The target is a bacterial nucleic acid-binding protein, or possibly one domain of it. Its binding site is formed mainly by helices and the loops beside them, and mixes hydrophobic side chains with charged and polar ones.

Target sequence: MRKVFADTVYWIAIVKPGDSHAAVAQKARRLLGSCIIVTTDEVLSEFVTAIGTKGGPVLRAKAVETVKRILANANVRVVMQSRESFLNALELFSQRPDKGYSLTDCSSMNVMKAEKIAEILTNDHHFEQEGFKILIDPR

Starting binder, a helical miniprotein of 69 residues: MSDDDFDDESDLSPEERRALRDAFEDGDVEGLRRLLAEHGLDESDLVDIALANDPEEAYRAFRRFRRAR

Predicted structure:
Amino acid sequence: MRKVFADTVYWIAIVKPGDSHAAVAQKARRLLGSCIIVTTDEVLSEFVTAIGTKGGPVLRAKAVETVKRILANANVRVVMQSRESFLNALELFSQRPDKGYSLTDCSSMNVMKAEKIAEILTNDHHFEQEGFKILIDPR
Amino acid sequence: MSDDDFDDESDLSPEERRALRDAFEDGDVEGLRRLLAEHGLDESDLVDIALANDPEEAYRAFRRFRRAR
């Protein structure tokens, strides 16, 4: 089954009402058909922070519940963070000093390379610089 | 207008099933949100529908959440 990586922007686009990427992200997802979505603890941590810190207790609780739904969904595989994966992300981060990659981007890129995943639900062109195909592109 | 007192509350009408299928296949997130809201469901319920691989998975997820309400 086809594997596709999902970045923070994808999770926000599903959950946040009125998100500017909602329509493009969901249409991109429908075009994929049957697939396994791969993401990471790091991406989900970034997602929870982005949604939960500004929205008060109700939205914070919904962000937590959403992560629990993602962890339990058979169509999603969440790659666990480890000491090794953290150090490997730091290594890539240090090797690309002239790129604007976040540490989270580096951890995602490492997972994609290790698992031979070529496609990512993101609008972040940094992934194209590493040879991946981005799927949330309004252009 | 609903006949919920004589139907299994987890079942969608044929019209609702079509609306769900159309919104799902078209990637119409706002249509999905509207349908969920009409049944007392919210953003966390949307994630399972959005992650469905086909309309039947989406329909089963929707039924499950409506029933658990």
């Amino acid at each position: 089954m086809r594997k596709v990586f999902a970045d923070t922007v994808y999770w926000i686009a599903i959950v946040k009402p009125g998100d500017s990427h909602a329509a493009v992200a969901q249409k991109a997802r429908r075009l994929l058909g049957s697939c396994i979505i791969v993401t990471t603890d790091e991406v989900l941590s970034e997602f929870v922070t982005a949604i939960g810190t500004k929205g008060g207790p109700v939205l914070r609780a919904k962000a937590v519940e959403t992560v629990k739904r993602i962890l339990a969904n058979a169509n999603v595989r969440v790659v666990m963070q480890s000491r090794e994966s953290f150090l490997n992300a730091l290594e890539l981060f240090s090797q690309r000093p002239d790129k604007g990659y976040s540490l989270t981007d580096c951890s995602s890129m490492n997972v994609m390379k290790a698992e031979k995943i070529a496609e990512i639900l993101t609008n972040d062109h940094h992934f194209e610089q590493e040879g991946f195909k981005i799927l949330i592109d309004p252009r | 207008m609903s006949d919920d007192d004589f139907d299994d509350e987890s079942d969608l009408s044929p019209e609702e099933r079509r609306a769900l299928r159309d919104a799902f296949e078209d990637g119409d997130v706002e249509g999905l949100r509207r349908l969920l809201a009409e049944h007392g469901l919210d953003e966390s319920d949307l994630v399972d529908i959005a992650l469905a691989n086909d309309p039947e998975e989406a329909y089963r997820a929707f039924r499950r959440f409506r029933r658990a309400r």

All structures and outcomes here are computed, and none comes from an experiment. Each step is made on the best design so far and compared with it.

Step 1 is L46M. The binder's Leu46, in its third helix, packs against target Ile14. The mutation is predicted to be neutral and is not kept. Methionine only grazes Ile14, suggesting that little depends on this contact.

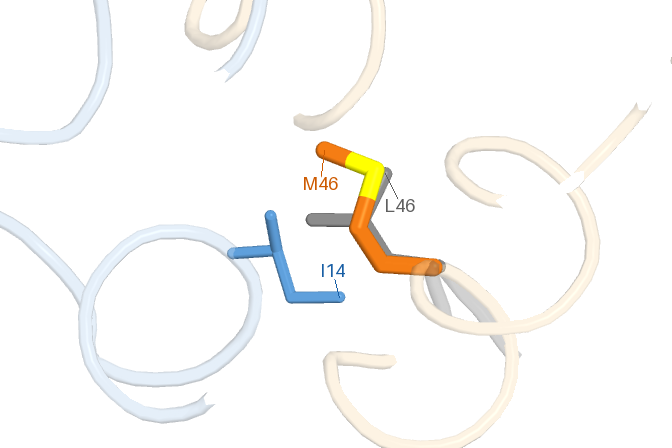
L46M beside target Ile14, with the old side chain gray, the new one orange and target residues blue. Each close-up shows one of several predicted models, with close polar atoms joined by dashes; the text follows the consensus of the predictions, so the two can differ.

Step 2, S44W+A50V+L51H, alters the same helix. Ser44 touches target Glu65 and Arg69, Ala50 rests on Ile14, and Leu51 packs against Trp11, Asn73 and Val76. The variant ranks lower. Tryptophan reaches toward target Val15 and Lys62, valine adds Arg29, and histidine hydrogen-bonds to Tyr10 but leaves Asn73. Binder Leu46 and Val47 lose Ile14, so the added bulk may displace the helix.

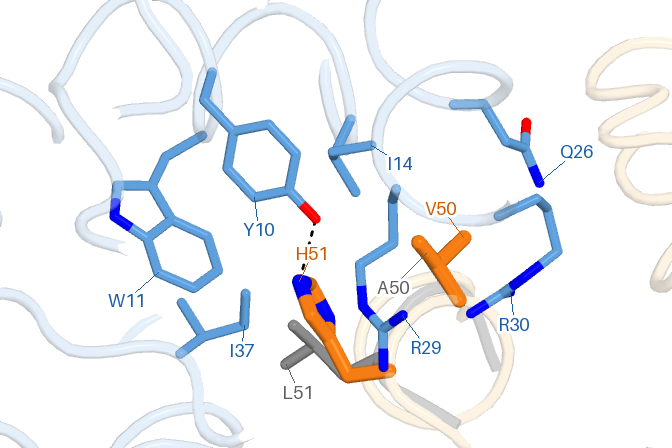
L51H and A50V near target Tyr10, Trp11, Ile14 and Arg29.

Step 3, R66K, replaces a fourth-helix arginine that has no steady target contact. The predicted effect is positive, and the mutation is carried forward. Lysine makes no steady contact either, and a few contacts elsewhere disappear, so the interface does not explain the gain.

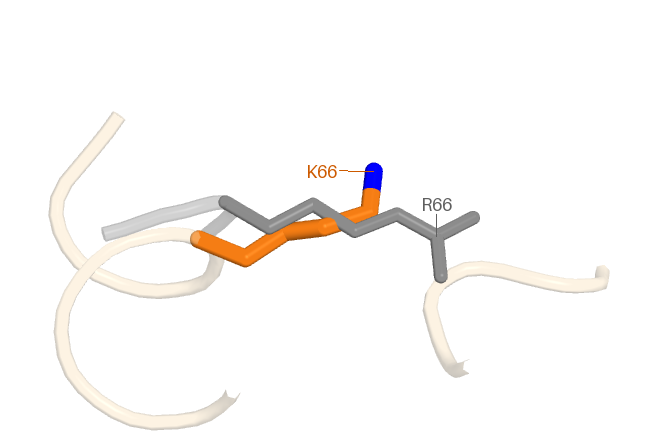
R66K, with no target residue close enough to draw.

Step 4 is E25I+E30R+D45E. In the binder's first helix, Glu25 grazes target Arg30; in the second, Glu30 hydrogen-bonds to the backbone of Gly18; in the third, Asp45 forms a salt bridge with Arg69. The variant is predicted to bind more weakly. Isoleucine stays peripheral and glutamate keeps the salt bridge, but the new arginine loses Gly18. That loss, with added positive charge near a basic site, could be responsible.

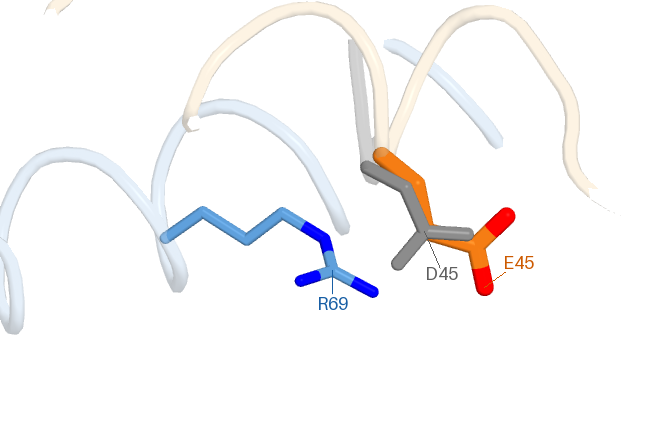
D45E beside target Arg69.

Step 5 is D42E+A50V+P55F. Asp42, in a binder loop, pairs with target Lys62. Ala50 touches Ile14 and bonds through its backbone to Arg30, while Pro55 has no steady partner. The combination is predicted to be beneficial and becomes the best design so far. Neither Glu42 nor Phe55 holds a steady contact, but Val50 keeps alanine's partners and adds target Gln26. Fuller packing is a plausible reason, although valine's share is not isolated.

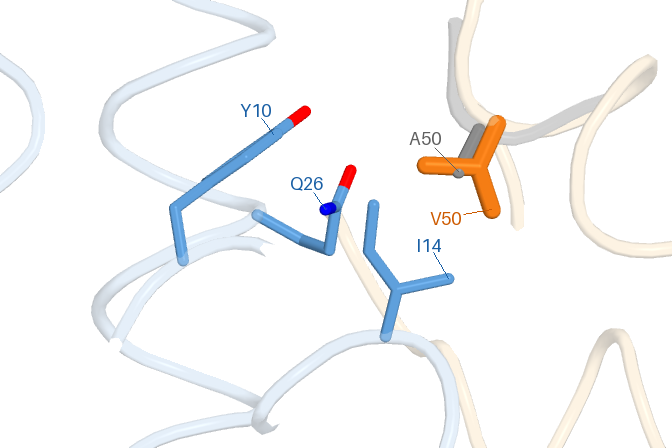
A50V among target Tyr10, Ile14 and Gln26.

Step 6, D45E+D48E, lengthens two binder aspartates that form salt bridges with target Arg69; Asp48 also hydrogen-bonds to Asn73. This design ranks lower. Glu45 retains its bridge, whereas Glu48 hardly reaches either partner. The extra methylene at position 48 probably carries the charge out of place.

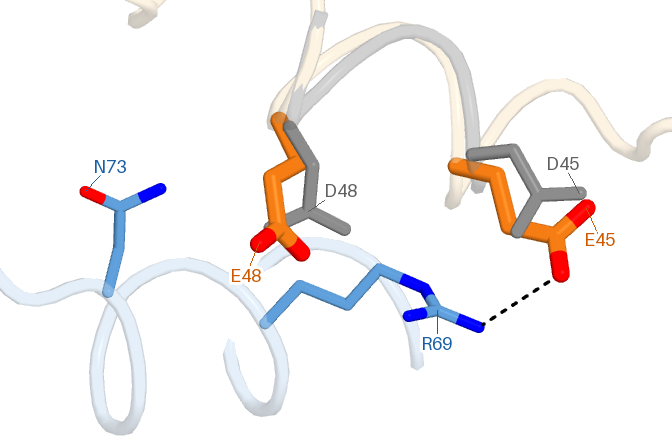
D48E and D45E near target Arg69 and Asn73.

Step 7, E43D+S44T, changes the start of the binder's third helix. Glu43 lies against target Lys62, and Ser44 touches Glu65 and hydrogen-bonds to Arg69. The variant is predicted to bind more tightly, and both mutations are kept. Asp43 forms a salt bridge with Lys62, while Thr44 gives up Arg69 and packs on Lys62 and Glu65. The shorter acid may restore the charge pairing lost at position 42.

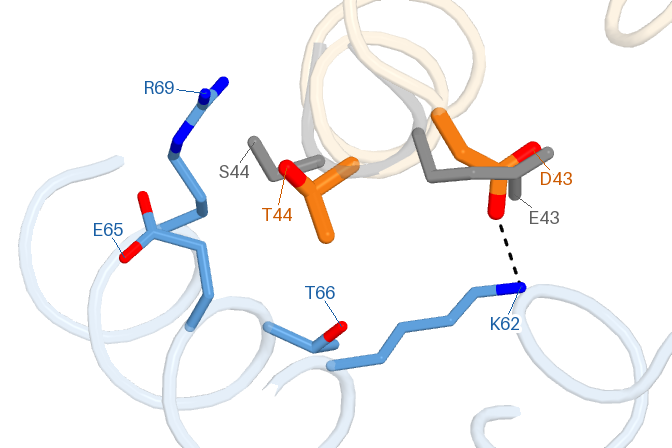
S44T and E43D near target Lys62, Glu65, Thr66 and Arg69.

Step 8 is E25V+F65N. Binder Glu25 brushes target Arg30, and Phe65, in the fourth helix, brushes Arg69. The ranking is essentially unchanged, and the pair is not adopted. Both replacements remain marginal contacts, which probably explains the tolerance.

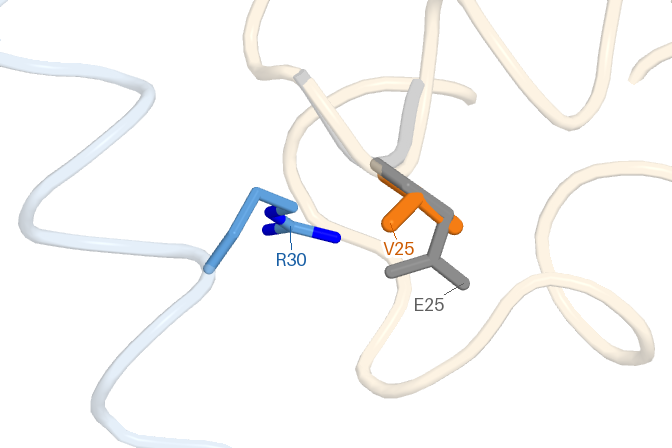
E25V beside target Arg30.

Step 9 is V29Y+V47T+N53Q. Binder Val29 packs on target Ala22 and Gln26, and Val47 on Thr66 and Arg69. Asn53, in a loop, hydrogen-bonds to Arg29, Asn75 and the Cys35 backbone. The predicted effect is strongly negative. Glutamine preserves those bonds, but threonine loses Thr66, tyrosine extends to Ile14, and binder Val50 loses Gln26. Crowding at position 29 or polarity at 47 may disturb the packing.

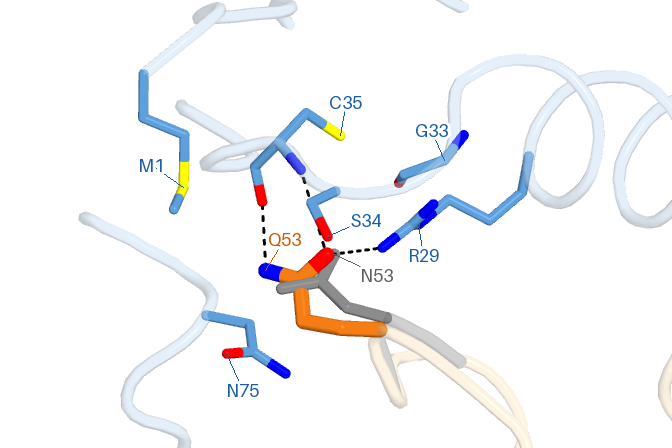
N53Q among target Arg29, Ser34, Cys35 and Asn75.

Step 10, V29T+L51Y+F65A, changes binder Val29 on target Ala22 and Gln26, Leu51 on Trp11, Asn73 and Val76, and the peripheral Phe65. The variant ranks far lower. No reliable binding arrangement emerges, so its contacts cannot be read. Since position 65 accepted asparagine, suspicion falls on the other two mutations.

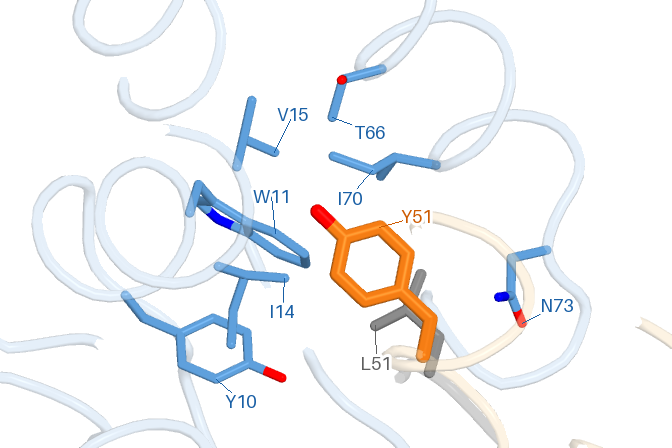
L51Y near target Tyr10, Trp11, Ile14 and Ile70.

Step 11 is V47H, at the binder valine resting on target Thr66 and Arg69. Binding is predicted to be much weaker. Histidine hydrogen-bonds to Thr66 and touches Val15 but leaves Arg69, and binder Arg33 loses its bond to the Ile14 backbone. A larger, polar ring seems to unsettle its neighbors more than its hydrogen bond repays.

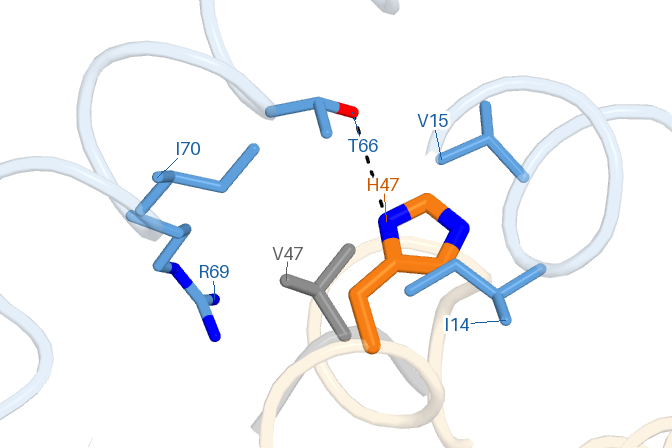
V47H near target Val15, Thr66 and Arg69.

Step 12 is L51H+A52G. Binder Leu51 sits against target Trp11, Asn73 and Val76, and Ala52, in the following loop, bonds through its backbone to Arg30. The pair is predicted to be deleterious. Histidine again trades Asn73 for Tyr10. Glycine keeps the backbone bond, but binder Asn53 loses its bond to Asn75. Poorer hydrophobic packing or a looser loop could account for this.

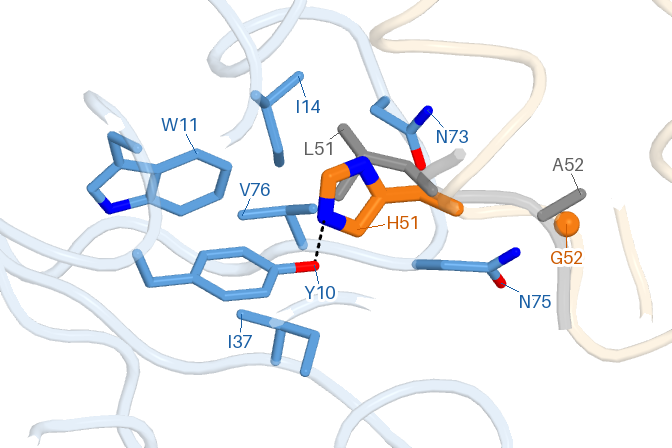
L51H and A52G near target Tyr10, Trp11, Asn73 and Asn75.

Step 13 is G27A+E57T. Gly27, in the loop after the binder's first helix, skims the target helix from Ala22 to Arg30, and Glu57 hydrogen-bonds to Asn75. The design ranks much lower. Alanine presses on target Gln26, Lys27 and Arg30, while threonine loses Asn75. Either crowding or the missing bond may be at fault.

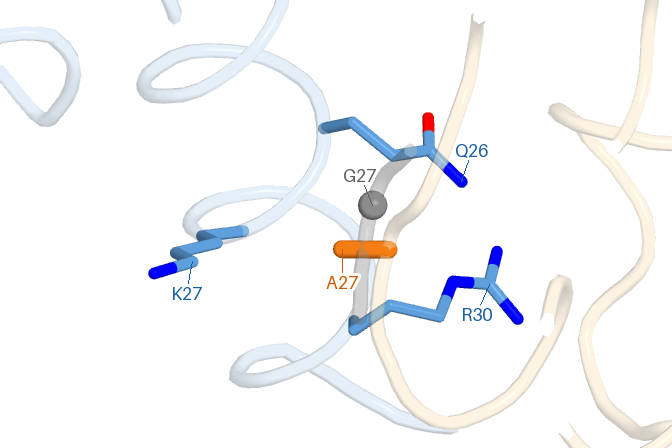
G27A against target Gln26, Lys27 and Arg30.

Step 14, G27M, changes that same lightly touching glycine alone. The predicted effect is sharply negative. Methionine packs on target Gln26, Arg29 and Arg30, but binder Phe24, Val29 and Glu30 lose Arg30, Ala22 and Gly18, respectively. Together with the alanine variant, this suggests that the loop needs glycine's small size or backbone freedom.

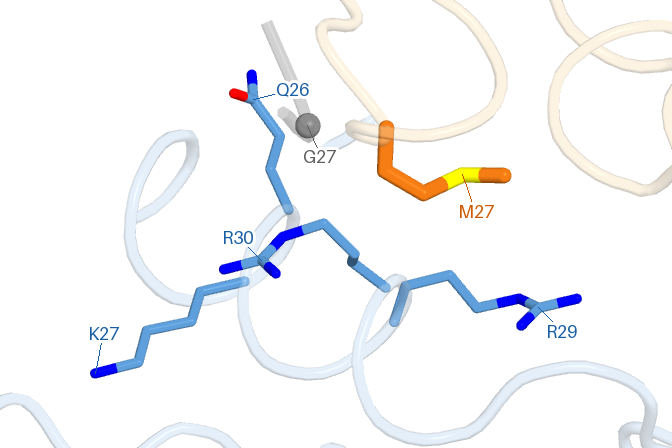
G27M against target Gln26, Lys27, Arg29 and Arg30.

Step 15 is F24N+V50A. Phe24, in the binder's first helix, packs on target Arg30, and Val50 on Ile14 and Gln26. The variant is predicted to bind far more weakly. Asparagine hydrogen-bonds to Arg30, and alanine gives up Gln26. New backbone bonds to target Arg29 apparently cannot replace the lost packing, which may include a cation–π interaction between ring and arginine.

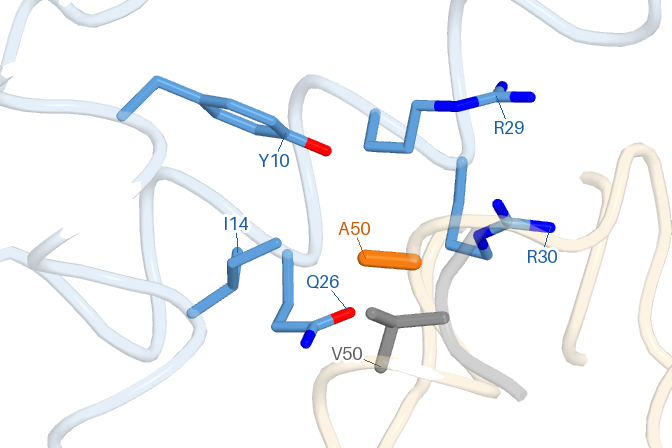
V50A near target Ile14, Gln26, Arg29 and Arg30.

Step 16, D26W, replaces a first-helix aspartate that just reaches target Lys27. It ranks lower. Tryptophan makes equally little contact, so the contacts offer no clear explanation, though removing an acid near this basic surface may matter.

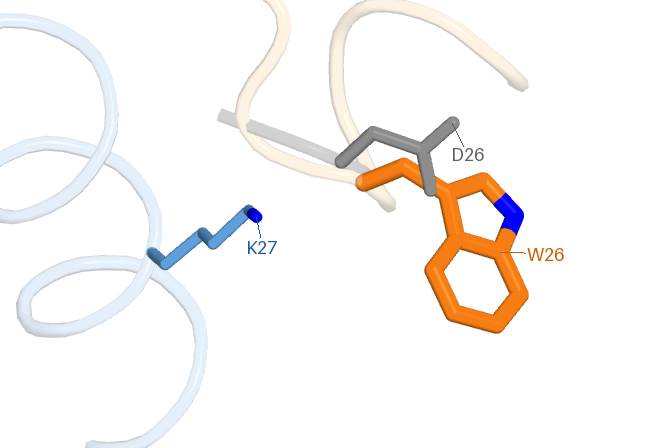
D26W beside target Lys27.

Step 17 is F24Y+L51D, changing the binder ring on target Arg30 and the leucine on Trp11, Asn73 and Val76. It is predicted to be highly deleterious. Tyrosine keeps Arg30. Aspartate gains a salt bridge with target Arg29 and a hydrogen bond to Tyr10 but abandons leucine's packing partners, making it the likelier cause.

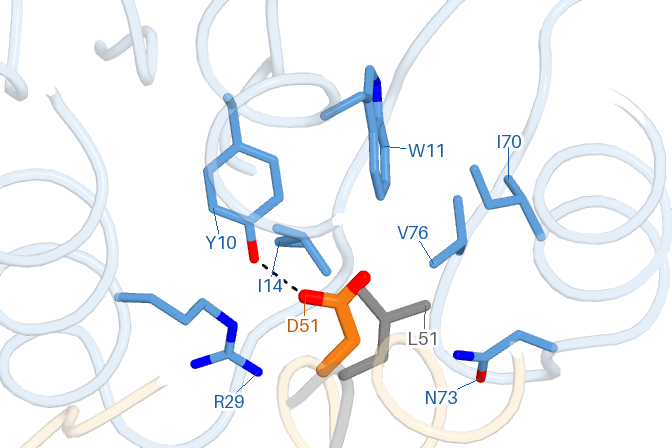
L51D near target Tyr10, Trp11, Arg29 and Val76.

Step 18 is F24G+E30D+A52V. Binder Phe24 and Ala52 both contact target Arg30, and Glu30 bonds to the Gly18 backbone. The variant ranks far lower, and no dependable complex is predicted. Removing the ring, shortening the acid and crowding the loop are all possible causes.

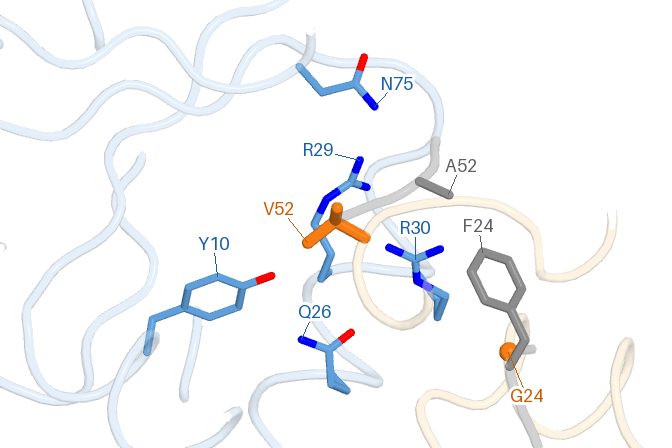
A52V and F24G, laid onto the earlier design's pose, near target Gln26, Arg29, Arg30 and Asn75.

Step 19, L51F, changes only the binder leucine against target Trp11, Asn73 and Val76. Predicted binding is much weaker. Phenylalanine retains these partners and adds Ile70, so lost contacts are not the explanation. Since variants with histidine, tyrosine and aspartate here also rank lower, the pocket seems to prefer leucine's branched shape as well as its hydrophobicity.

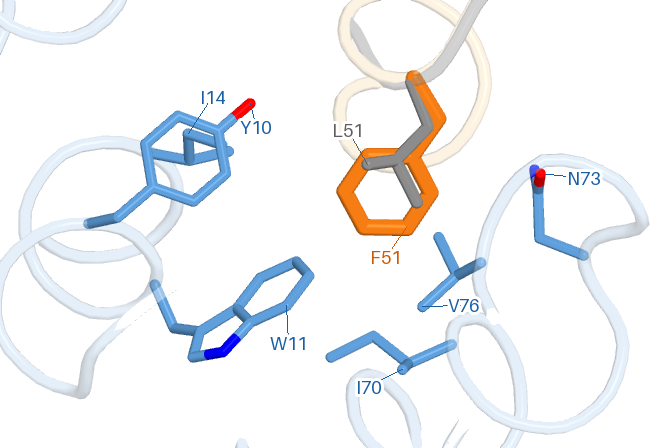
L51F among target Trp11, Ile70, Asn73 and Val76.

The best design overall is that of step 7, carrying D42E+E43D+S44T+A50V+P55F+R66K. It ranks far above the starting binder, and its interface is predicted with confidence.

Final sequence: MSDDDFDDESDLSPEERRALRDAFEDGDVEGLRRLLAEHGLEDTDLVDIVLANDFEEAYRAFRRFKRAR

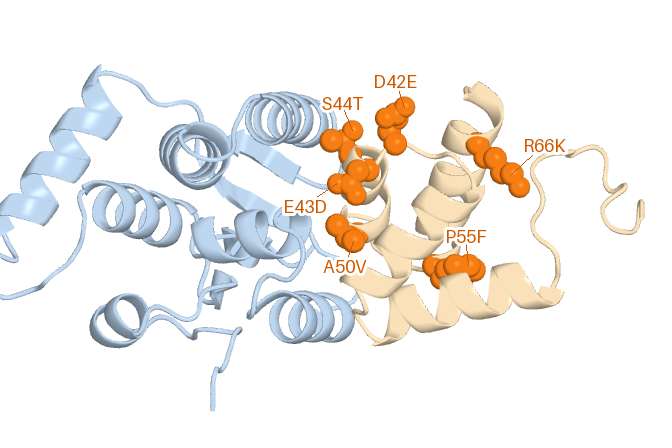
The final complex, with the target pale blue, the binder pale orange and the side chains that differ from the start as orange spheres.

Against this target, the predictions favor compact aliphatic side chains at the center of the binder's interface: Leu51 against target Trp11 and Val76, Val47 against Thr66 and Arg69, Val50 against Ile14 and Gln26, and Val29 against Ala22 and Gln26. They also favor Phe24 on target Arg30 and glycine at binder position 27. Around this core, short acids suit the target's positive charges, with Asp43 facing Lys62 and Asp45 and Asp48 facing Arg69. Binder Glu30, Asn53 and Glu57 supply hydrogen bonds worth preserving, whereas positions 25, 46 and 65 appear tolerant. Several of these preferences rest on combined mutations. The clearest things to avoid are a side chain at position 27, rings at 47 or 51, and trading hydrophobic packing for a new polar contact.